The target is the bacterial UPF0237 protein ENN66_06895: MDYNNNQADKDLAVVLVVGRDRSGIVAQISDFLWKEEINIEDISQKIMQGIFVMAMLVDLANARSDLGVLAPKIEKLGDKIGLSIQIQHQRIFTAMHRV

The starting design is an 83-residue minibinder: SLEEELRFIDIAAELLPEIFPDFDPRAARSLLRIFLRILAKEFGHDDDDDDEDEEEYRRRRREILRENFDPDVVDDALAALAQ

Backbone model:
């Protein structure tokens, strides 16, 4: 298993989470991703004055569902746990310019 | 309250550019559009007061966003949202 082997095969997306901080956020979202067979590549989060903001870089290459099915599901998870959650392909964030 | 909602928006808008340092700064329009969708979901107007409180919210939201993102990008994103 080569460390560089996964880079060409990845299908990267960003999960963005915003809302009031509460216990179990990361665990509940990670459980959803795990059940969809989605690998978490990186997590960045910040909390300030009770406001939680998180971005997860995830790899959809082996996901059970494509993004069109995943997006409504993870948004409903957000509704259930009291947070706003969106998922988008990483390219939407990084593809505007190559210079 | 309106003050509490605007505080939430101010804090979140400040944090968003910092949480994913690999984001291309020129992708700010996409990040902002996603954030606006989140705000609409979190704070969608839904009170018995129809337009005055909503206009105050939108005006102050715009000012907060313009302080944390490029003002031209903010105005463009808000115009697209109004379509």
């Amino acid at each position: 298993m080569d460390y560089n082997n996964n880079q060409a095969d990845k299908d990267l997306a960003v999960v963005l989470v915003v809302g009031r901080d509460r216990s179990g956020i990361v665990a509940q979202i990670s459980d959803f991703l795990w059940k969809e067979e989605i690998n978490i590549e990186d997590i960045s989060q910040k909390i300030m004055q009770g406001i939680f903001v998180m971005a997860m870089l995830v790899d959809l290459a082996n996901a059970r569902s494509d993004l069109g099915v995943l997006a409504p599901k993870i948004e409903k998870l957000g509704d259930k746990i009291g947070l706003s959650i969106q998922i988008q392909h990483q390219r939407i964030f990084t593809a505007m310019h190559r210079v | 309250s309106l003050e509490e909602e605007l505080r939430f928006i101010d804090i979140a808008a400040e944090l968003l550019p910092e949480i994913f340092p690999d984001f291309d700064p020129r992708a700010a329009r996409s990040l902002l559009r996603i954030f606006l969708r989140i705000l609409a979901k979190e704070f969608g107007h839904d009170d018995d007061d129809d337009d005055e409180d909503e206009e105050e919210y939108r005006r102050r939201r715009r000012e907060i966003l313009r302080e944390n993102f490029d003002p031209d990008v903010v105005d463009d994103a808000l115009a697209a949202l109004a379509q």

The site lies mainly on the target's strands. Its nonpolar centre includes L16, V18, I51, V53 and A55, bordered by polar residues such as S44, K46, S84 and Q86. In the starting design, the binder's first helix lays F8, I11, L15, L16 and I19 across one side, while its second helix brings I34 and I38 to the side around target Q86. All structures here are computed, and calculation rather than experiment decides whether a mutation strengthens, weakens or maintains binding. Each mutant is made from the running best and compared with it.

## Mutant 1: A12W, F20L

With A12W and F20L in the first helix, the design ranks lower. The tryptophan rests against target L16, V18 and V53, where alanine made only glancing contact, and residue 20 moves from target A55 to V14, L57 and F93. However, the binder shifts, and its F8 loses target V18 and G19. The extra bulk may displace the helix, so that new contacts come at the expense of existing ones. The starting design stays.

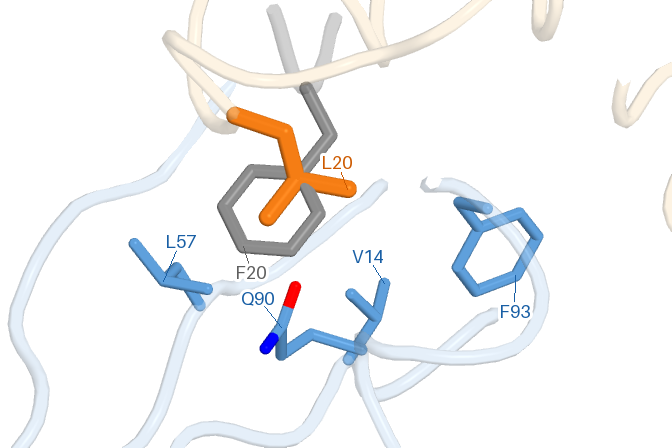
F20L near target V14, L57, Q90 and F93, with the old binder laid onto the new pose, the old side chain gray, the new one orange and target residues blue. Dashes in these pictures mark polar contacts in a single prediction; the text counts only contacts that most of the models share.

## Mutant 2: R37K

R37K, in the second helix, improves predicted binding. The arginine forms a hydrogen bond to target Q86, whereas the lysine keeps the positive charge but has no consistent partner in this model. The contacts do not explain the gain. This mutant becomes the running best.

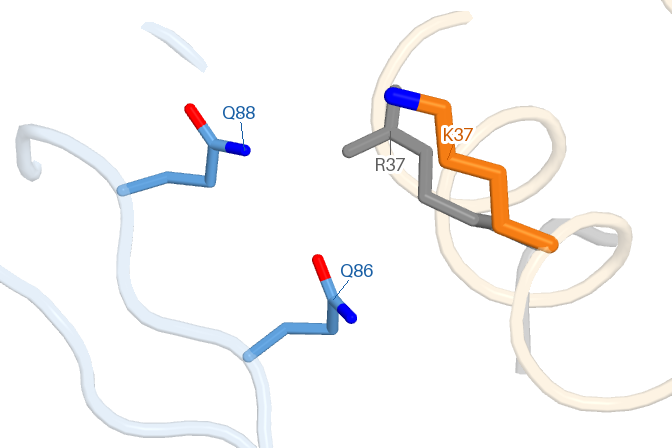
R37K beside target Q86 and Q88.

## Mutant 3: L15M, D24I, K41N, E42H

Combining L15M, D24I, K41N and E42H makes the modelled interface deteriorate sharply. Methionine keeps the leucine's neighbours and adds target I47 and I51, histidine preserves a hydrogen bond to target S84, and loop residue 24 has little contact either way. The neutral N41 gives up a salt bridge to target D79. That loss may contribute, but it cannot be separated from the other changes. None is kept.

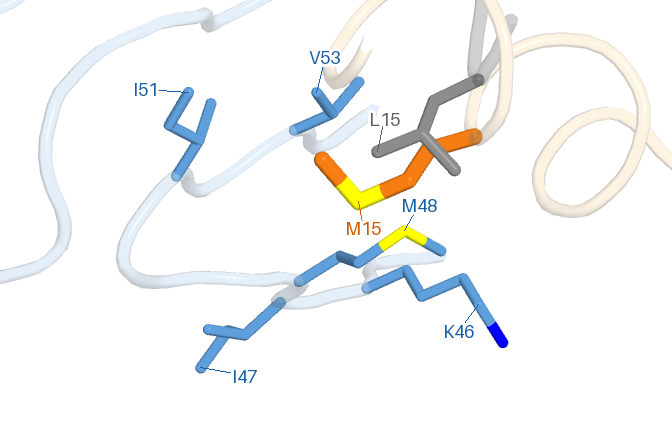
L15M among target K46, I47, M48, I51 and V53.

## Mutant 4: D24S, I38D

The pair D24S and I38D comes out far behind in the prediction and is discarded. The binder can no longer be placed reliably. Beforehand, its loop residue D24 only grazes target M96, while I38 in the second helix sits against target V18, S84 and Q86. Burying a charge beside a valine is the likelier problem, since aspartate pays heavily for shedding water.

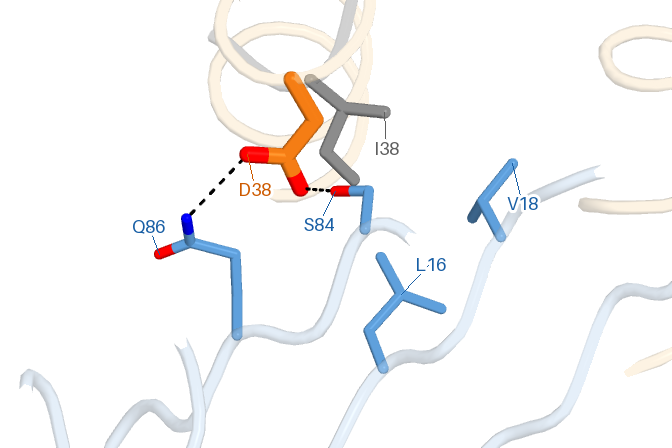
I38D with target L16, V18, S84 and Q86.

## Mutant 5: R7N, I38Q

R7N with I38Q is far inferior by the score. In the first helix, the shorter N7 loses the hydrogen bond to target Q49. Glutamine at 38 stays near target V18 and bonds to the backbone of target G82 and S84, but the pose changes, and binder F8 and L16 lose nonpolar contacts. The new hydrogen bonds apparently fail to repay these losses, and the running best stands.

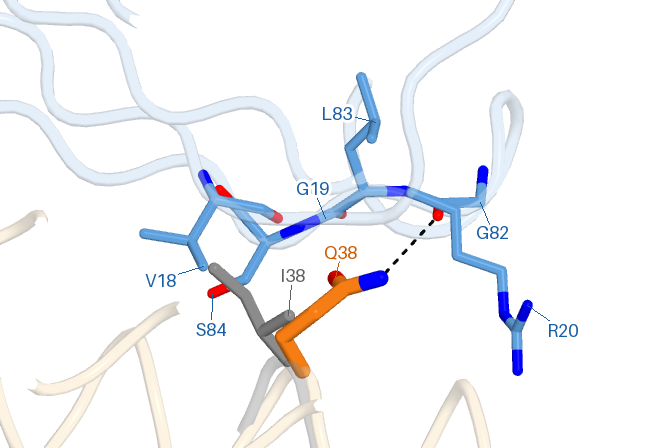
I38Q near target V18, G19, R20, G82, L83 and S84, with the old binder superimposed on the new pose.

## Mutant 6: A27V, S30T, I34L

A27V, S30T and I34L change one face of the second helix, and the modelled interface improves. The old residues lean toward target I92 and F93, whereas all three new ones reach target V14. T30 exchanges a hydrogen bond to the target's I92 backbone for one to Q90, and L34 keeps target L16 and Q86 while adding I87. Binder D22 also gains a hydrogen bond to target S44. Better coverage of the nonpolar strand surface is a plausible reason, and the three are carried forward together.

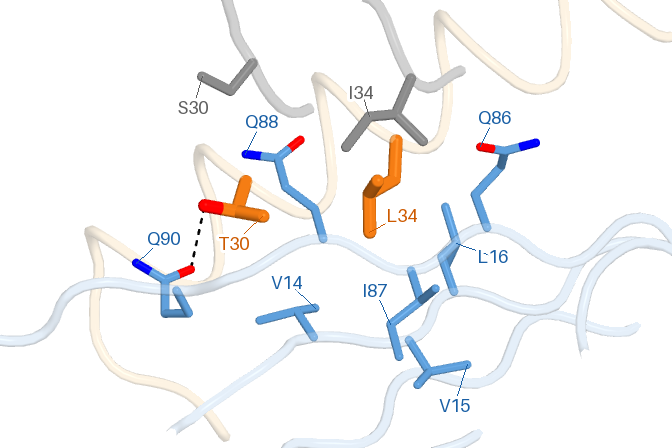
I34L and S30T with target V14, V15, L16, Q86, I87, Q88 and Q90.

## Mutant 7: T30R, E42L, Y57F

Predicted binding is greatly reduced by T30R, E42L and Y57F together, and no dependable complex emerges. In the running best, T30 fits against target V14 and Q88 and bonds to Q90, a setting that may not accommodate a long, charged arginine. E42 touches target S84 and could matter too, while Y57 in the third helix has no regular target partner. All three are dropped.

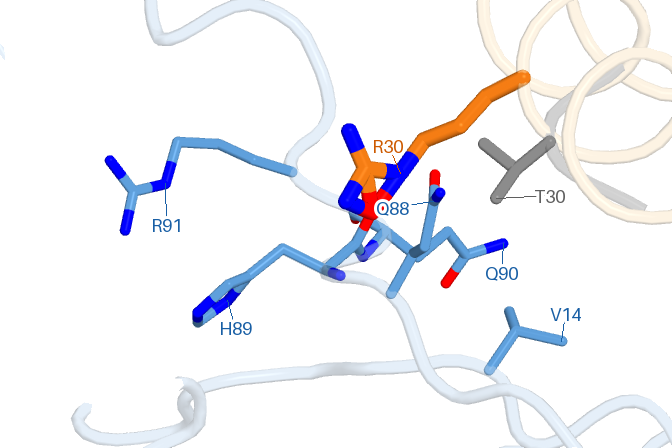
T30R with target V14, Q88, H89, Q90 and R91.

## Mutant 8: A12I, T30M

The mutant carrying A12I and T30M ranks far lower. Isoleucine makes fuller contact with target V18, I51 and V53. Methionine remains beside target V14, Q88 and Q90 but lacks threonine's hydroxyl, so the bond to Q90 disappears, as does the one between binder D22 and target S44. More nonpolar contact seems a poor exchange for these polar links. Neither mutation is kept.

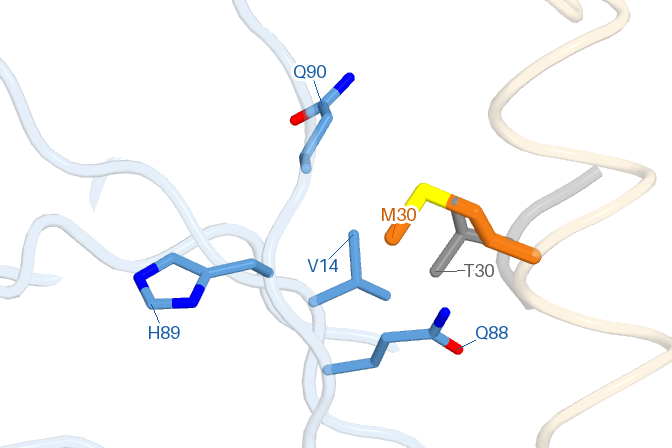
T30M beside target V14, Q88, H89 and Q90.

## Mutant 9: D22E, D24S, F35I, E42Q

D22E, D24S, F35I and E42Q leave the design far behind in the prediction, with its placement uncertain. Although fairly conservative, they disturb several places at once: binder D22 bonds to target S44, F35 meets target L16, and E42 lies against target S84. Loop residue D24 only brushes the target. No single cause can be identified, and the set is discarded.

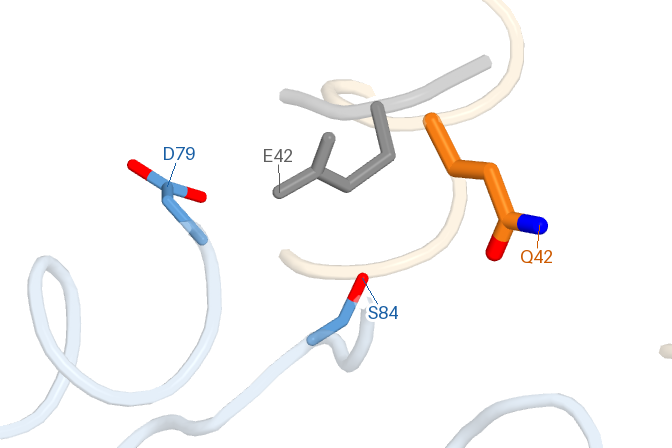
E42Q near target D79 and S84.

## Mutant 10: L34N

With L34N alone, the modelled interface deteriorates severely, and the binder finds no convincing position. Leucine here rests on target V14, L16, Q86 and I87. Asparagine has a similar branched shape but ends in a polar amide, which strongly suggests that this second-helix position needs nonpolar character. L34 stays.

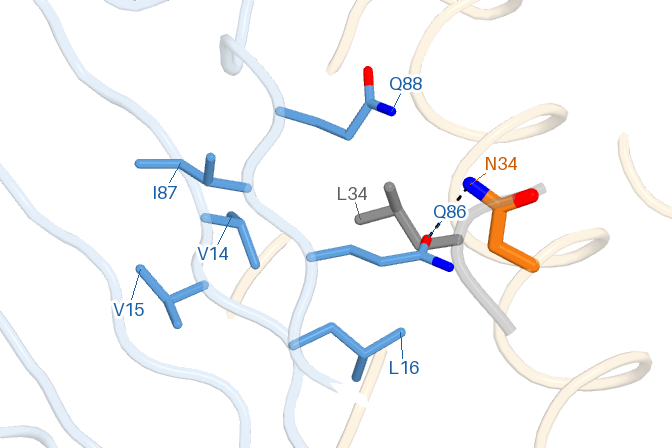
L34N with target V14, V15, L16, Q86, I87 and Q88.

## Mutant 11: E14R, R62L

E14R together with R62L is superior by the score. Residue 14, in the first helix, touches target M48 both before and after, and residue 62, in the third, has no lasting contact in either form. The contacts offer no explanation, though an effect on charge distribution or the binder's own fold is possible. Both mutations join the running best.

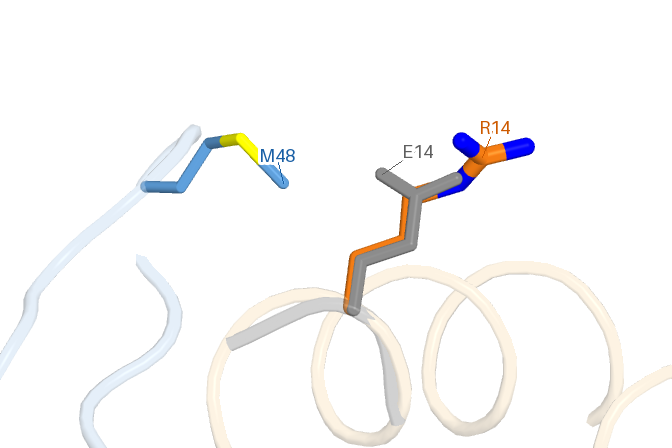
E14R beside target M48.

## Mutant 12: I11V, D49T

After I11V and D49T, predicted binding is essentially unchanged. Valine is one carbon smaller than isoleucine but still reaches target M48, Q49 and I51 from the first helix, which probably explains the tolerance. Binder loop residue 49 does not engage the target in either version. The running best is retained without these mutations.

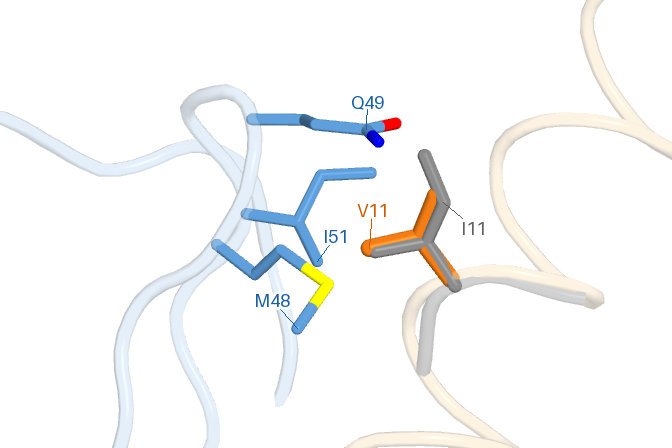
I11V against target M48, Q49 and I51.

## Mutant 13: I19N, D22H, R26V, L31V

With I19N, D22H, R26V and L31V, the design ranks much lower. Binder I19 lies across target S44, Q45, K46 and V53, whereas asparagine offers only a backbone hydrogen bond to S44. H22 loses the aspartate's bond to that same serine. In the second helix, residue 26 moves from target F93 to Q90, and the shorter V31 keeps target L16 but loses V14 and A55. Thinner contact along both helices probably underlies the result, and nothing is carried forward.

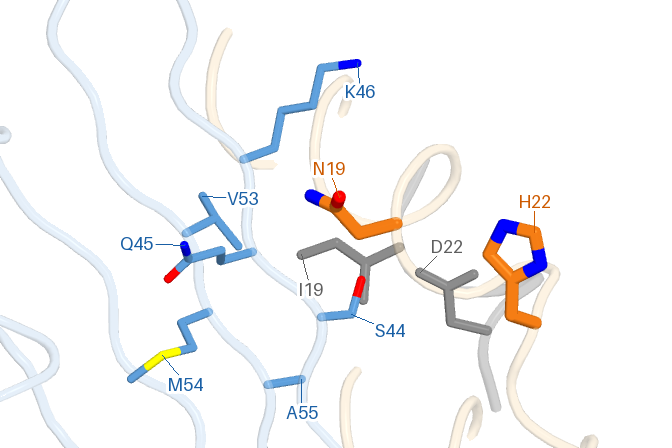
I19N and D22H with target S44, Q45, K46, V53, M54 and A55.

## Mutant 14: E18D, T30V, F35M, E42M

E18D, T30V, F35M and E42M together reduce predicted binding sharply. D18 still touches target K46, and M35 extends beyond target L16 to V18 and V53. However, V30 cannot form threonine's hydrogen bond to target Q90, and M42 loses the one glutamate makes to target S84. Binder I19 also loses some contact. As in mutant 8, removing polar partners at the rim may cost more than nonpolar contact returns. The running best holds.

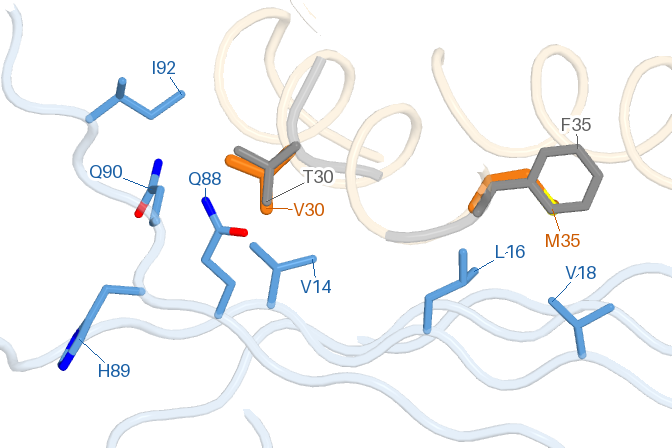
T30V and F35M with target V14, L16, V18, Q88, H89, Q90 and I92.

## Mutant 15: V27A, I38Q, K41R

The second-helix combination V27A, I38Q and K41R proves far inferior by the score and is set aside. Alanine trades target V14 and Q90 for F93, and residue 41 switches its salt bridge from target E75 to D79. Q38 bonds to target S84 but abandons L16 and V18. The binder moves, breaking its link from D22 to target S44. Both mutants containing I38Q shift and fare badly, which implicates the glutamine without isolating it.

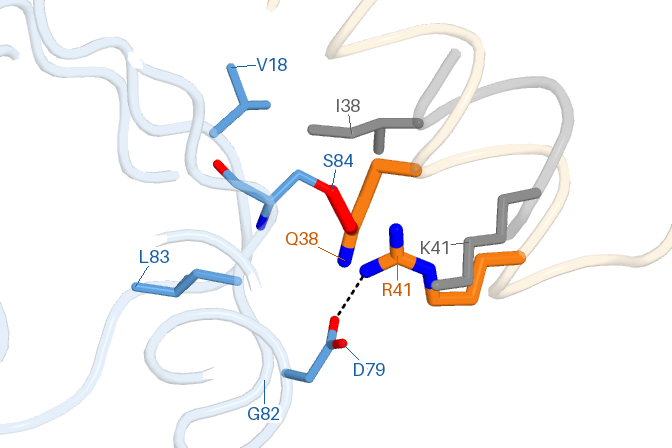
I38Q and K41R near target V18, D79, G82, L83 and S84, with the old binder overlaid on the new pose.

## Mutant 16: L15A, P21Q, K41Q, D49T

L15A, P21Q, K41Q and D49T come out ahead in the prediction. Alanine keeps target M48 and V53 while releasing K46, I47 and I51. Nearby, binder E18 gains a salt bridge to target K46, and binder L16 and I19 reach target V53 and M54, respectively. Perhaps the smaller side chain lets the first helix settle. Q41 replaces the salt bridge to target E75 with a hydrogen bond to target Q86, while binder residues 21 and 49 remain without stable contacts. Credit cannot be divided, and all four enter the running best.

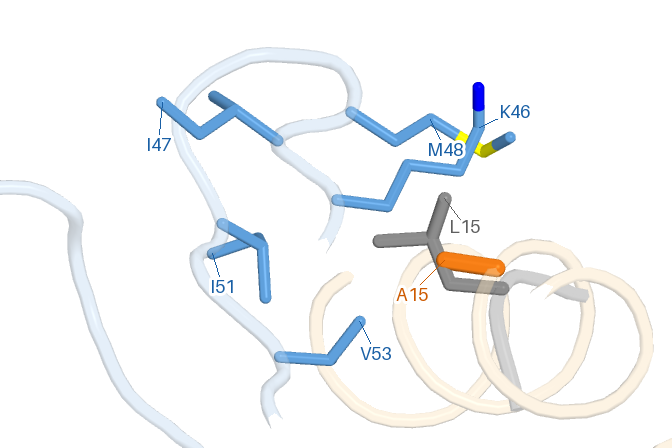
L15A among target K46, I47, M48, I51 and V53.

## Mutant 17: A12E, I38L

Under A12E and I38L, the modelled interface deteriorates greatly, leaving no trustworthy arrangement. Binder A12 lies just within reach of target V18 and I51, nonpolar neighbours that would suit a carboxylate poorly. Leucine at 38 is a milder change, although its different branching could disturb the fit against target L16 and V18. Neither is adopted.

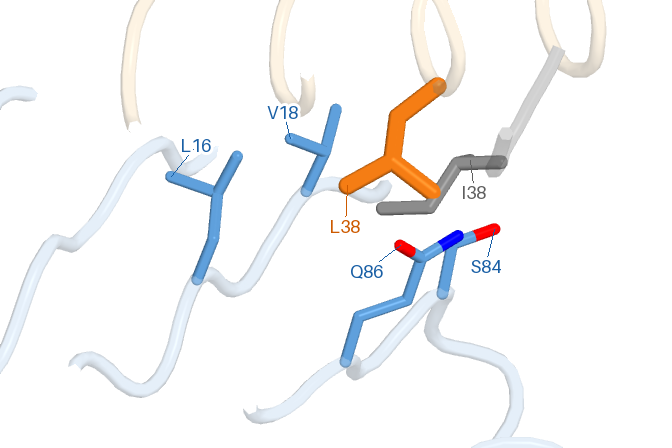
I38L with target L16, V18, S84 and Q86.

## Mutant 18: L16Y

The single mutation L16Y ranks far lower, and the binder's position becomes unresolved. The original leucine points from the first helix toward target V53. Tyrosine's larger, rigid ring and polar hydroxyl probably fit poorly there, whether against the target or within the binder itself. The leucine is retained.

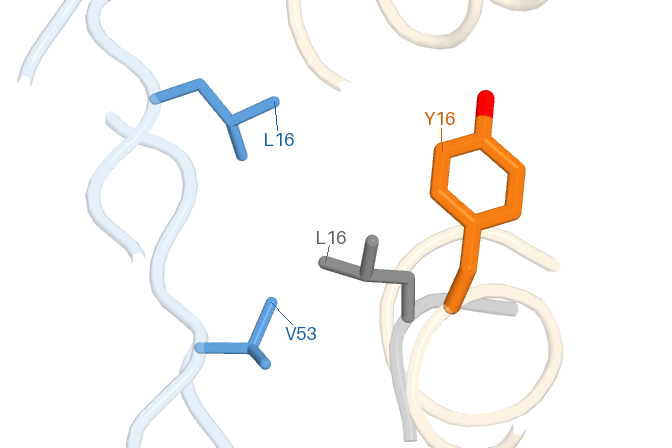
Binder mutation L16Y beside the target's L16 and V53.

## The resulting design

The overall best is mutant 16, which ranks far higher than the start. It carries E14R, L15A, P21Q, A27V, S30T, I34L, R37K, K41Q, D49T and R62L.

Its sequence is: SLEEELRFIDIAARALPEIFQDFDPRVARTLLRLFLKILAQEFGHDDDTDDEDEEEYRRRRLEILRENFDPDVVDDALAALAQ

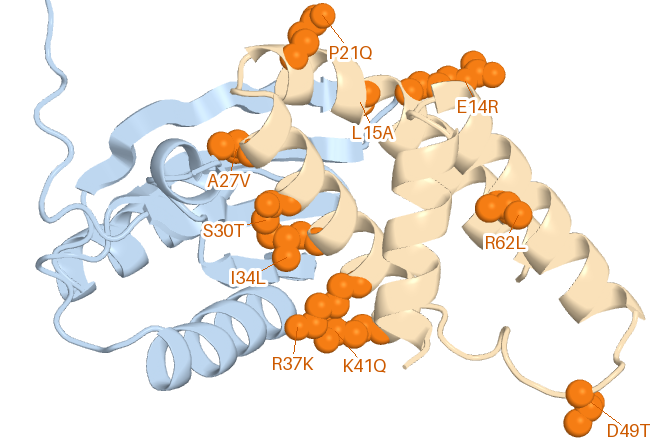
The whole final complex, with the target pale blue, the binder pale orange and side chains that differ from the start as orange spheres.

The predictions favor two helices that cover the target's strands with closely fitted nonpolar side chains. On the binder's first helix, F8, I11, L16 and I19 span the surface from target V18 and I51 to V53 and A55. Valine is tolerated at 11, and the best design has small alanines at 12 and 15. On the second helix, L31, L34, F35 and I38 cover target V14, L16 and V18, with V27 alongside.

Around this core, the favored design matches polar groups to partners: binder E18 to target K46, D22 to target S44, T30 to target Q90, K37 and Q41 to target Q86, and E42 to target S84. A salt bridge from binder position 41 is dispensable.

The clearest things to avoid in the binder are a polar amide at 34 and tyrosine at 16, each tested alone. Combined mutations also argue, less directly, against bulk or charge at 12, polar residues at 19 or 38, and replacing D22, T30 or E42. Overall, the predictions favor a snug nonpolar core with its surrounding hydrogen bonds intact over larger side chains that merely touch more of the target.